The target was a transcriptional regulator of the AlpA family, from Hyphomicrobiales.

Target sequence: MPRTSGRIETISWVPRGLCKEEAAYYIGVGTTKFDELVADRRMPRGKKIDGRIVWDRVQLDMAFSDLAEAGENAIDAALRKAG

Its site centred on an arginine-rich loop, R41 to G46. Around it lay helical residues V38 to D40, Q59, M62, A63 and D66, and strand residues K47, K48 and I53.

The binder was an antibody Fv, with heavy (HC) and light (LC) chains each numbered sequentially. Residues without a chain label belong to the target.

Starting design: VH: EVQLVESGGGLVQPGGSLRLSCAASGFTFSDYDMNWVRQAPGKGLEWVGEIQDKDYGYTTHYAESVKGRFTISRDDSKNSLYLQMNSLKTEDTAVYYCARFPYPTGFTTDPEYRKAPWGQGTTVTVSS VL: DIVMTQTPLSLSVTPGQPASISCKSSQSLLRSKAPTPLNWVLQKPGQSPQRLIYEVSKRDSGVPDRFSGSGSGTDFTLKISRVEAEDVGVYYCMQQGRHSTFGQGTKLEIK

This is the structural model for those sequences.
């Protein structure tokens, strides 16, 4: 997805690598909440690239799909209780 | 030649305080989460808590048995991990180990990152 | 917290014979894409603990191939195909979550 254009584009690219602000936005939370989710292992850690932390969007998608609702799955419940 | 060396153990009365240290060498300390584990005499291993690395805000988690009484901290400039123990009880008597537990992501192949060294332990005795 | 239950708690084995240690978690450790955070730790007499197996079945560097781990969900097993004298010690399973927890330990002795 072109990031520098303010115009309507006929081609858009979905970024694979996201900074913390982009990753939080992508899953619909503020950065404080995103930090909590990473710390308690509900969201993945990012890759360290030359002093930067970059989140893999595919990993965020997988973790988001596993996030619990009212009837959370056993592994997500276990990780949250273990944390 | 990754090494972890604990110190600061000793005899202390119930209700007292003690601070343990763990000196790390042979790896980039600031890149790793660190853990404390204890073992009461004749008993099994019990996890005490963790402190996450700098990139994840030095976030701490504690076993319920020590929450509110123990504080884990680190000083990356000194390659040192600390355990401040307050309001000590006789059941806190144990050998205390520092350990590096790799984060369980499954997405890194770095062999150094997967190493899980333990220190030799330091003994804390809480007794009247 | 997730309770880890080991059986047996004590094991006496003739050298050269196999050994098997069971570990059950009170809740499933299955994850959708990430590896299951189940480890095996050995504490030899008079020594600090050392990890043998991580992610259920992966051996740490220097661990002999007679050690193997298996299992999924709530049921996990450590096997030693031929027990040797240096294998004596206490074996712990450990789940590595936000709060890590250990099993009670299985003491392995040579008879």
């Amino acid at each position: 997805m072109p990031r520098t254009s303010g115009r309507i584009e006929t081609i858009s690219w979905v970024p694979r690598g996201l900074c913390k602000e982009e990753a939080a936005y992508y899953i619909g939370v503020g950065t404080t909440k995103f930090d909590e989710l990473v710390a308690d292992r509900r969201m993945p850690r990012g890759k360290k690239i030359d002093g930067r932390i970059v989140w893999d969007r595919v990993q965020l998608d997988m973790a988001f799909s596993d996030l619990a609702e009212a009837g959370e799955n056993a592994i997500d419940a276990a990780l949250r209780k273990a944390g | 030649e990754v090494q972890l060396v604990e110190s600061g153990g000793g005899l202390v009365q119930p209700g007292g305080s003690l601070r343990l240290s763990c000196a790390a060498s042979g790896f980039t300390f600031s890149d790793y989460d660190m853990n404390w584990v204890r073992q009461a005499p004749g008993k099994g291993l019990e996890w005490v808590g963790e402190i996450q690395d700098k990139d994840y805000g030095y976030t701490t988690h504690y076993a319920e048995s020590v929450k509110g009484r123990f504080t884990i901290s680190r000083d990356d400039s000194k390659n040192s991990l600390y355990l401040q123990m307050n309001s000590l009880k006789t059941e806190d008597t144990a050998v205390y180990y520092c350990a590096r537990f790799p984060y369980p992501t499954g997405f890194t192949t770095d062999p150094e990152y997967r190493k899980a060294p333990w220190g030799q332990g330091t003994t804390v005795t809480v007794s009247s | 917290d997730i309770v880890m239950t080991q059986t047996p708690l004590s094991l006496s084995v003739t050298p050269g014979q196999p050994a098997s240690i069971s570990c059950k978690s009170s809740q499933s450790l299955l994850r959708s894409k990430a590896p299951t955070p189940l480890n095996w730790v050995l504490q030899k007499p008079g020594q600090s603990p050392q990890r043998l197996i991580y992610e259920v079945s992966k051996r740490d560097s220097g661990v002999p191939d007679r050690f193997s781990g298996s299992g999924s969900g709530t049921d996990f097993t450590l096997k030693i195909s031929r027990v040797e004298a240096e294998d004596v010690g206490v074996y712990y399973c450990m789940q590595q979550g936000r709060h890590s927890t250990f099993g009670q330990g299985t003491k392995l002795e040579i008879k």

All structures and binding effects here were predicted computationally, and none was measured in an experiment.

## Variant 1: HC P104G

HC P104, in CDR-H3, only grazed R41. Changing it to glycine had a neutral predicted effect, and proline stayed. The glycine made no lasting contact, although the pose shifted and HC D33 gained a salt bridge to R41. The proline ring probably contributed little.

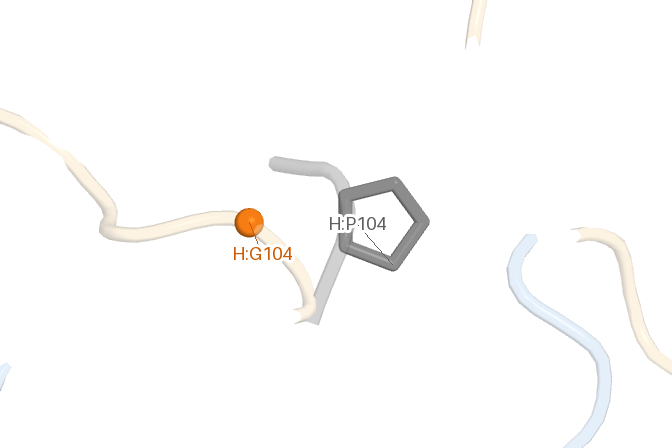
HC P104G, with the old binder laid onto the new pose, the old residue gray and the new orange; target residues, blue elsewhere, are too distant to appear. Throughout, dashed lines are the polar contacts of just the one model drawn; the description keeps to bonds found in a majority of the models.

## Variant 2: HC Y56E

Glutamate replaced a CDR-H2 tyrosine that rested against V38 and R45 and hydrogen-bonded to the G46 backbone. Predicted affinity was lower. No reliable pose emerged, so it could only be inferred that negative charge was a poor substitute for the ring and hydroxyl.

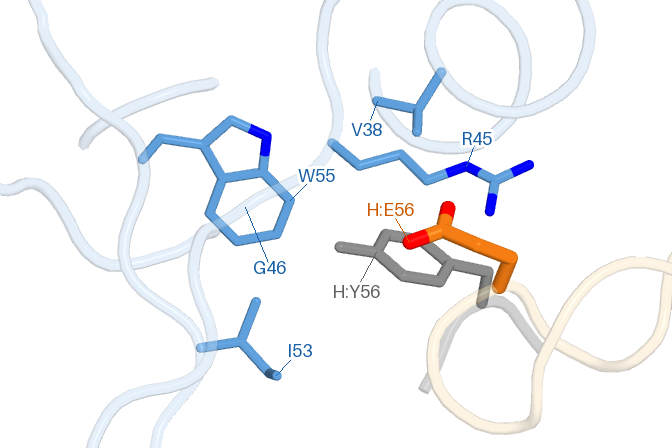
HC Y56E with target V38, R45 and G46.

## Variant 3: HC E50W

HC E50, a CDR-H2 residue salt-bridged to R41, became tryptophan. The modelled interaction got weaker, and the binder could not be placed with confidence. Trading a charge pair for a bulky neutral ring was the likely cost.

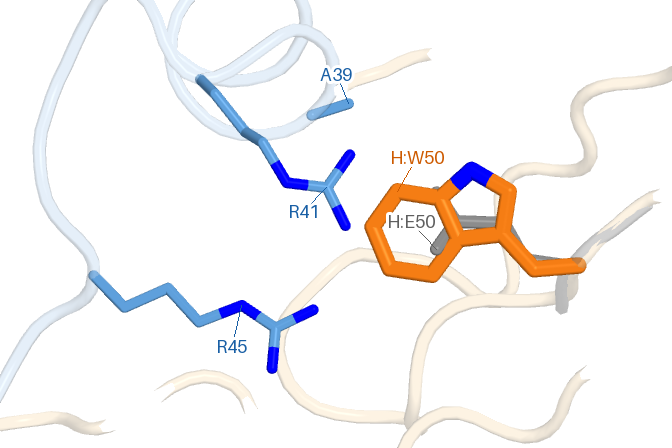
HC E50W laid onto the earlier pose, with target A39, R41 and R45.

## Variant 4: HC D53E

This change lengthened a CDR-H2 acid that paired with R45. The predicted effect was positive, and HC E53 entered the working design. It formed salt bridges with both R45 and K48, presumably because the extra methylene brought the second positive charge within reach.

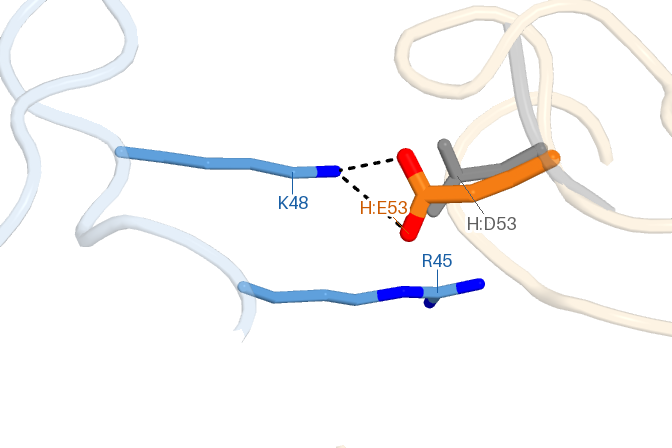
HC D53E with target R45 and K48.

## Variant 5: HC Y56F

Phenylalanine replaced HC Y56, which now touched V38, R45 and I53 and bonded to the G46 backbone. Predicted affinity came out lower. The ring kept those packing partners and added K48, but the hydrogen bond was gone, suggesting that the hydroxyl mattered.

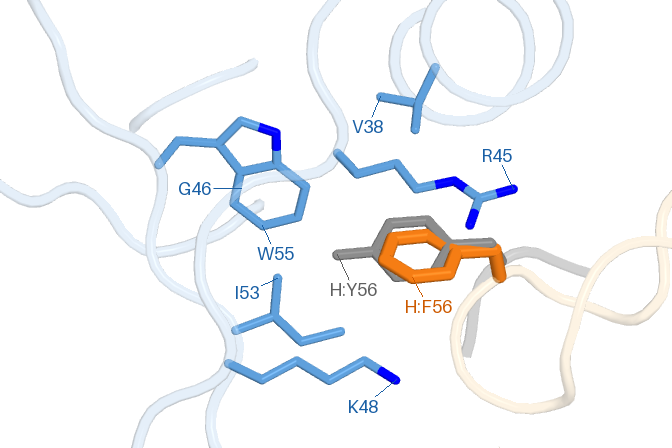
HC Y56F with target V38, R45, G46, K48 and I53.

## Variant 6: LC R98I

LC R98, in CDR-L3, lay against D40 and formed a salt bridge with it, close to the similarly charged R42. With isoleucine there, the modelled interaction got weaker. The new side chain touched D40 and R41, and its branched, nonpolar bulk may have suited these charged neighbours poorly.

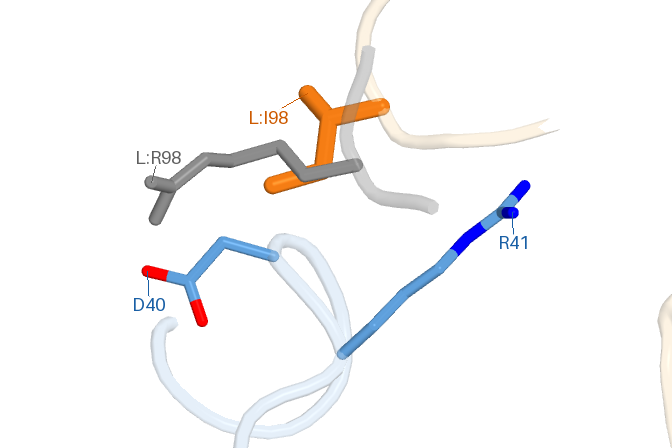
LC R98I with target D40 and R41.

## Variant 7: HC Q52M

Methionine replaced a CDR-H2 glutamine that contacted A39 and hydrogen-bonded to its backbone. The predicted effect was negative. Methionine still touched A39 but could not donate that bond, a plausible cause, although several contacts elsewhere also changed.

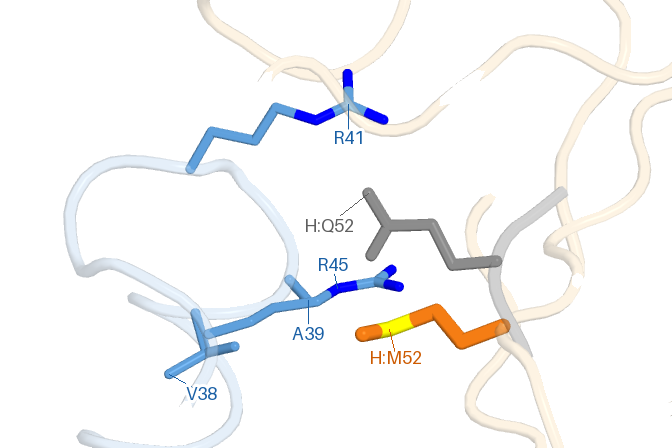
HC Q52M with target V38, A39, R41 and R45.

## Variant 8: LC S32R

LC S32, in CDR-L1, bonded to D66 through its own backbone. Arginine left predicted affinity about the same and was not kept. It lay against M62 and formed a salt bridge with D66, gains perhaps offset by the cost of ordering a long side chain.

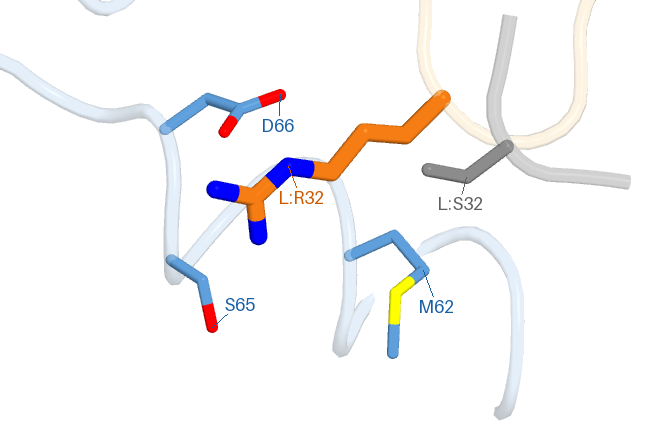
LC S32R with target M62, S65 and D66.

## Variant 9: LC K33L

The neighbouring LC K33, which leaned on M62, became leucine. The modelled interaction was essentially unchanged, so lysine stayed. Leucine also touched only M62, apparently doing what the hydrocarbon stem of lysine already did.

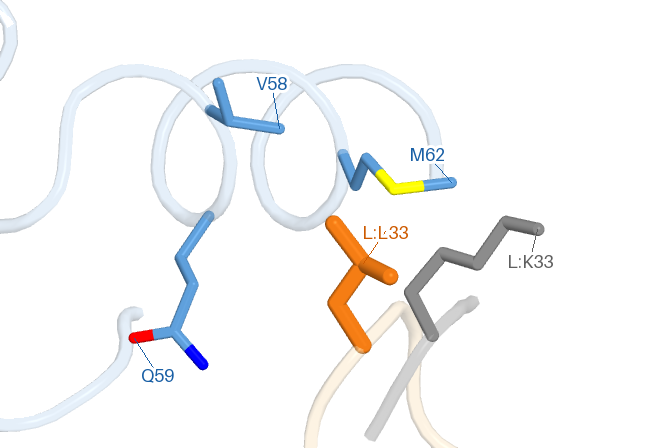
LC K33L with target V58, Q59 and M62.

## Variant 10: LC R98A

Alanine replaced LC R98, the arginine paired with D40 and close to R42. Predicted affinity was higher, and the working design took the change. Alanine kept contact with D40 without the salt bridge. Relief of repulsion from R42 may have helped, but isoleucine had also removed the charge, so small size probably mattered too.

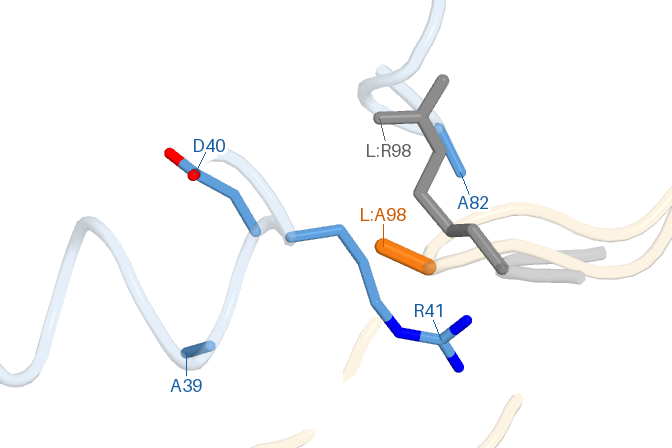
LC R98A with target A39, D40, R41 and A82.

## Variant 11: HC D33E

HC D33, the CDR-H1 salt-bridge partner of R45, was lengthened to glutamate. The predicted effect was negative. That bridge survived and new hydrogen bonds appeared elsewhere, but HC E50 lost its bridge to R41, HC E53 its bridge to K48, and HC Q52 its bond to A39. The added length seemed to disturb the surrounding network.

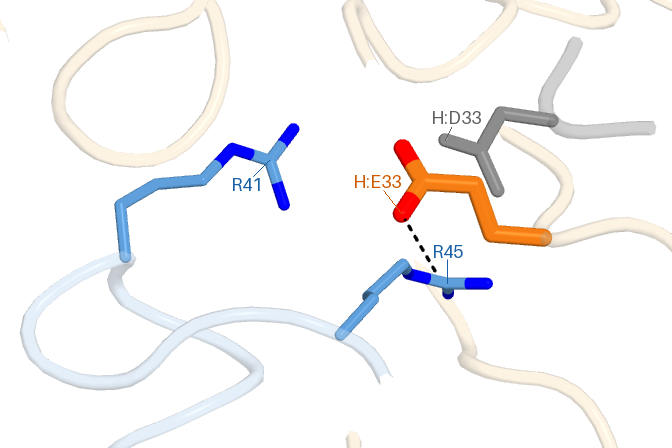
HC D33E with target R41 and R45.

## Variant 12: LC G97Y

Tyrosine replaced a CDR-L3 glycine that just brushed R41. Predicted affinity held about level, and glycine remained. The ring scarcely met R41 either, and new contacts to R41 from other residues may have balanced the lost contact between LC A98 and D40.

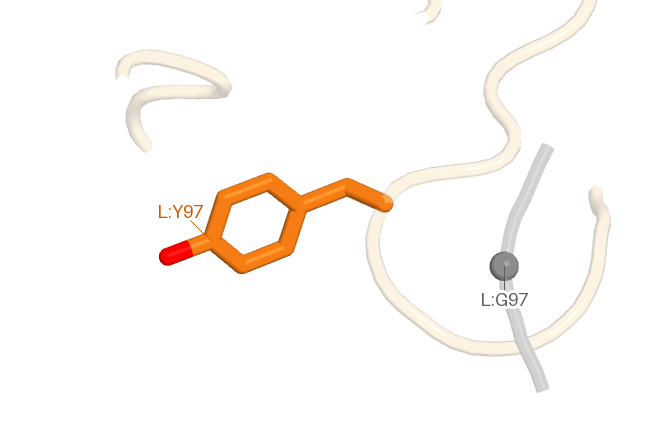
LC G97Y, with the old binder laid onto the new pose and no target residue near enough to draw.

## Variant 13: LC R31I

LC R31, in CDR-L1, had no persistent target contact. When it became isoleucine, the modelled interaction got much weaker. Isoleucine hardly reached D66, the pose moved, and LC S32 lost its backbone bond to D66. Direct contacts did not explain so large a loss; the arginine may have supported the loop's position.

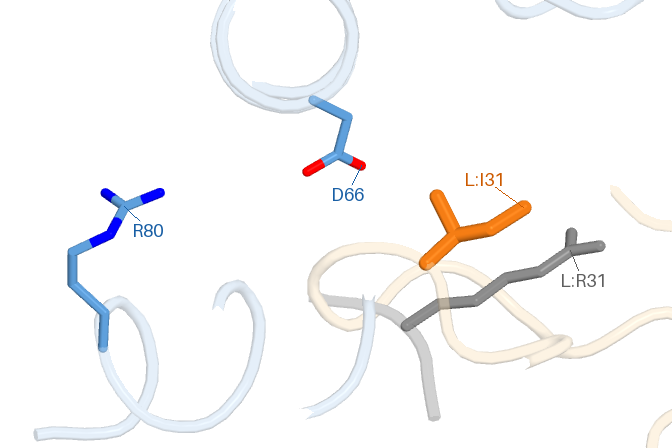
LC R31I with target D66 and R80.

## Variant 14: HC D55R

This change reversed the charge of a CDR-H2 aspartate that touched I53 and formed a salt bridge with K48. Predicted affinity was far lower. Arginine sat against K48, where repulsion probably unsettled its neighbours too: HC E53 lost its bridge to K48, and HC Y56 its contact with I53.

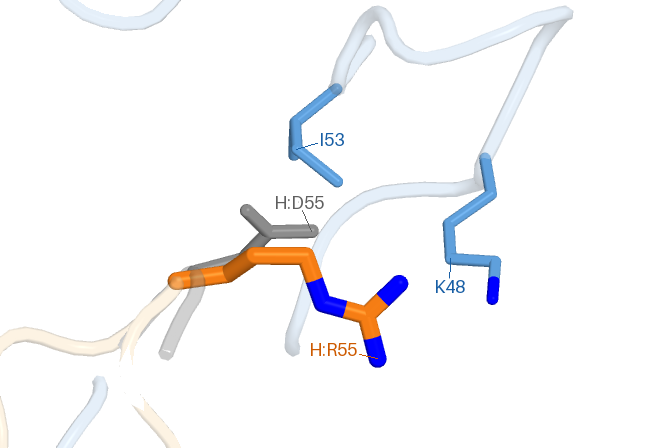
HC D55R with target K48 and I53.

## Variant 15: LC K33F

LC K33, still resting on M62, became phenylalanine. The modelled interaction got stronger, and the change joined the working design. LC F33 packed against P44, M62 and A63, its backbone bonded to Q59, and LC S32 gained a bond to the M62 backbone. The broad ring likely covered this nonpolar patch more fully than lysine or leucine.

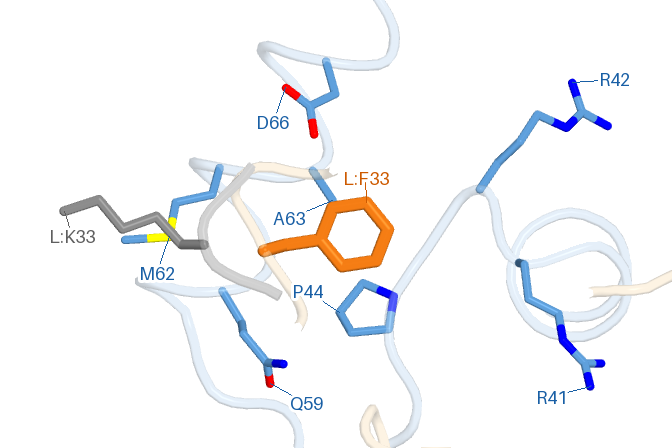
LC K33F with target P44, Q59, M62 and A63.

## Variant 16: HC E50W

Tryptophan again replaced HC E50, which still paired with R41 in the updated working design. The predicted effect was negative. The ring lay against R41 and contacts appeared elsewhere, but these apparently could not make up for the salt bridge.

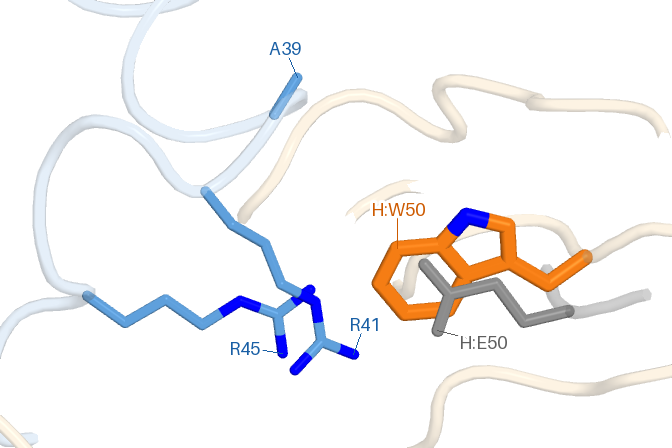
HC E50W with target A39, R41 and R45.

## Variant 17: HC F107Q

HC F107, in CDR-H3, rested against K47. Glutamine made little difference to predicted affinity and was not adopted. It only skimmed R45, G46 and K47, suggesting that the aromatic contact had been worth little.

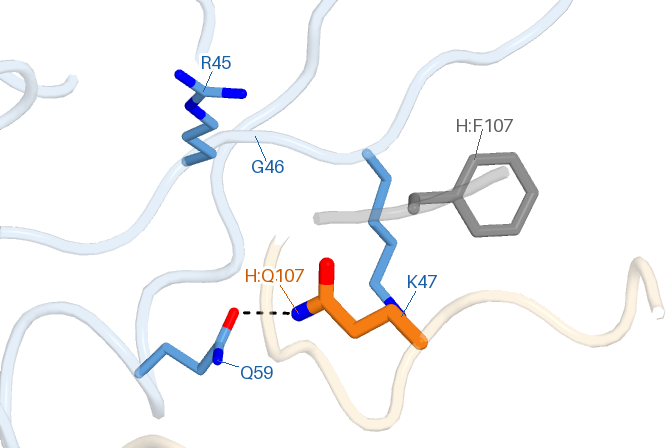
HC F107Q, with the old binder laid onto the new pose, beside target R45, G46, K47 and Q59.

## Variant 18: HC Y56F

HC Y56, still against V38, R45 and I53 and bonded to G46, was again changed to phenylalanine. The modelled interaction got weaker. The ring kept R45 and I53 but lost V38 and the G46 bond. Both phenylalanine variants lacked that bond, making it the likeliest cause.

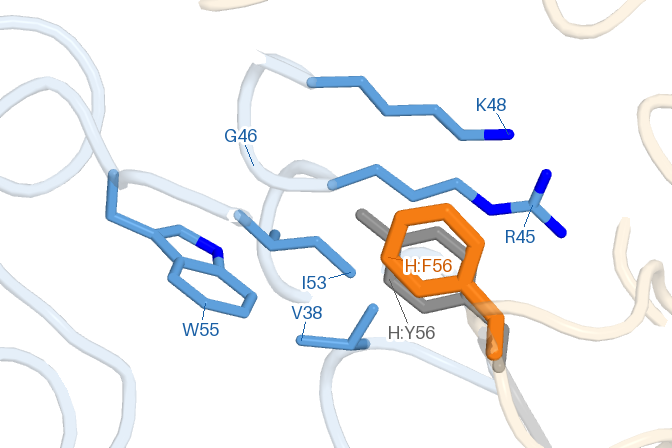
HC Y56F with target V38, R45, G46 and I53.

## What the predictions favored

The best design carried HC D53E + LC R98A + LC K33F. Its predicted affinity was far higher than that of the start, and its interface was modelled with confidence.

Final design: VH: EVQLVESGGGLVQPGGSLRLSCAASGFTFSDYDMNWVRQAPGKGLEWVGEIQEKDYGYTTHYAESVKGRFTISRDDSKNSLYLQMNSLKTEDTAVYYCARFPYPTGFTTDPEYRKAPWGQGTTVTVSS VL: DIVMTQTPLSLSVTPGQPASISCKSSQSLLRSFAPTPLNWVLQKPGQSPQRLIYEVSKRDSGVPDRFSGSGSGTDFTLKISRVEAEDVGVYYCMQQGAHSTFGQGTKLEIK

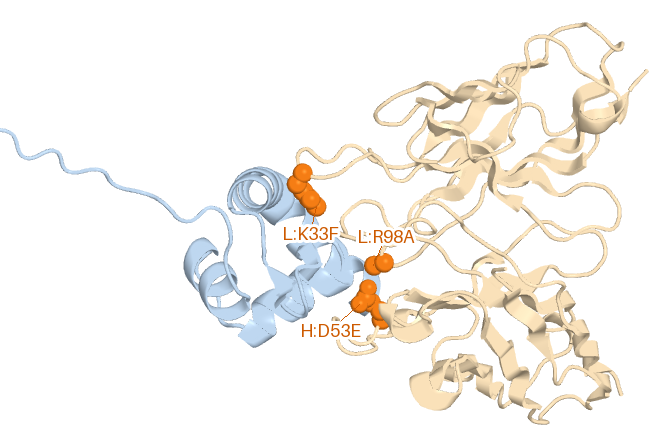
The final complex, with the target pale blue, the binder pale orange, and the side chains of HC E53, LC F33 and LC A98 as orange spheres.

The predictions favored heavy-chain acids facing the target's basic residues: HC D33 for R45, HC E50 for R41, HC E53 for R45 and K48, and HC D55 for K48. Length mattered as well as charge, with aspartate preferred at HC 33 and glutamate at HC 53. Beside them, the site called for side chains able to hydrogen-bond to its backbone, namely glutamine at HC 52 and tyrosine at HC 56.

On the light chain, the predictions favored an aromatic ring at LC 33 against P44, M62 and A63, a small neutral residue at LC 98, and arginine retained at LC 31. HC 104, HC 107, LC 32 and LC 97 each tolerated the one substitution tried. The changes to avoid were positive charge facing K48, isoleucine at LC 31 or LC 98, and nonpolar replacements for the heavy chain's salt bridges and hydrogen bonds.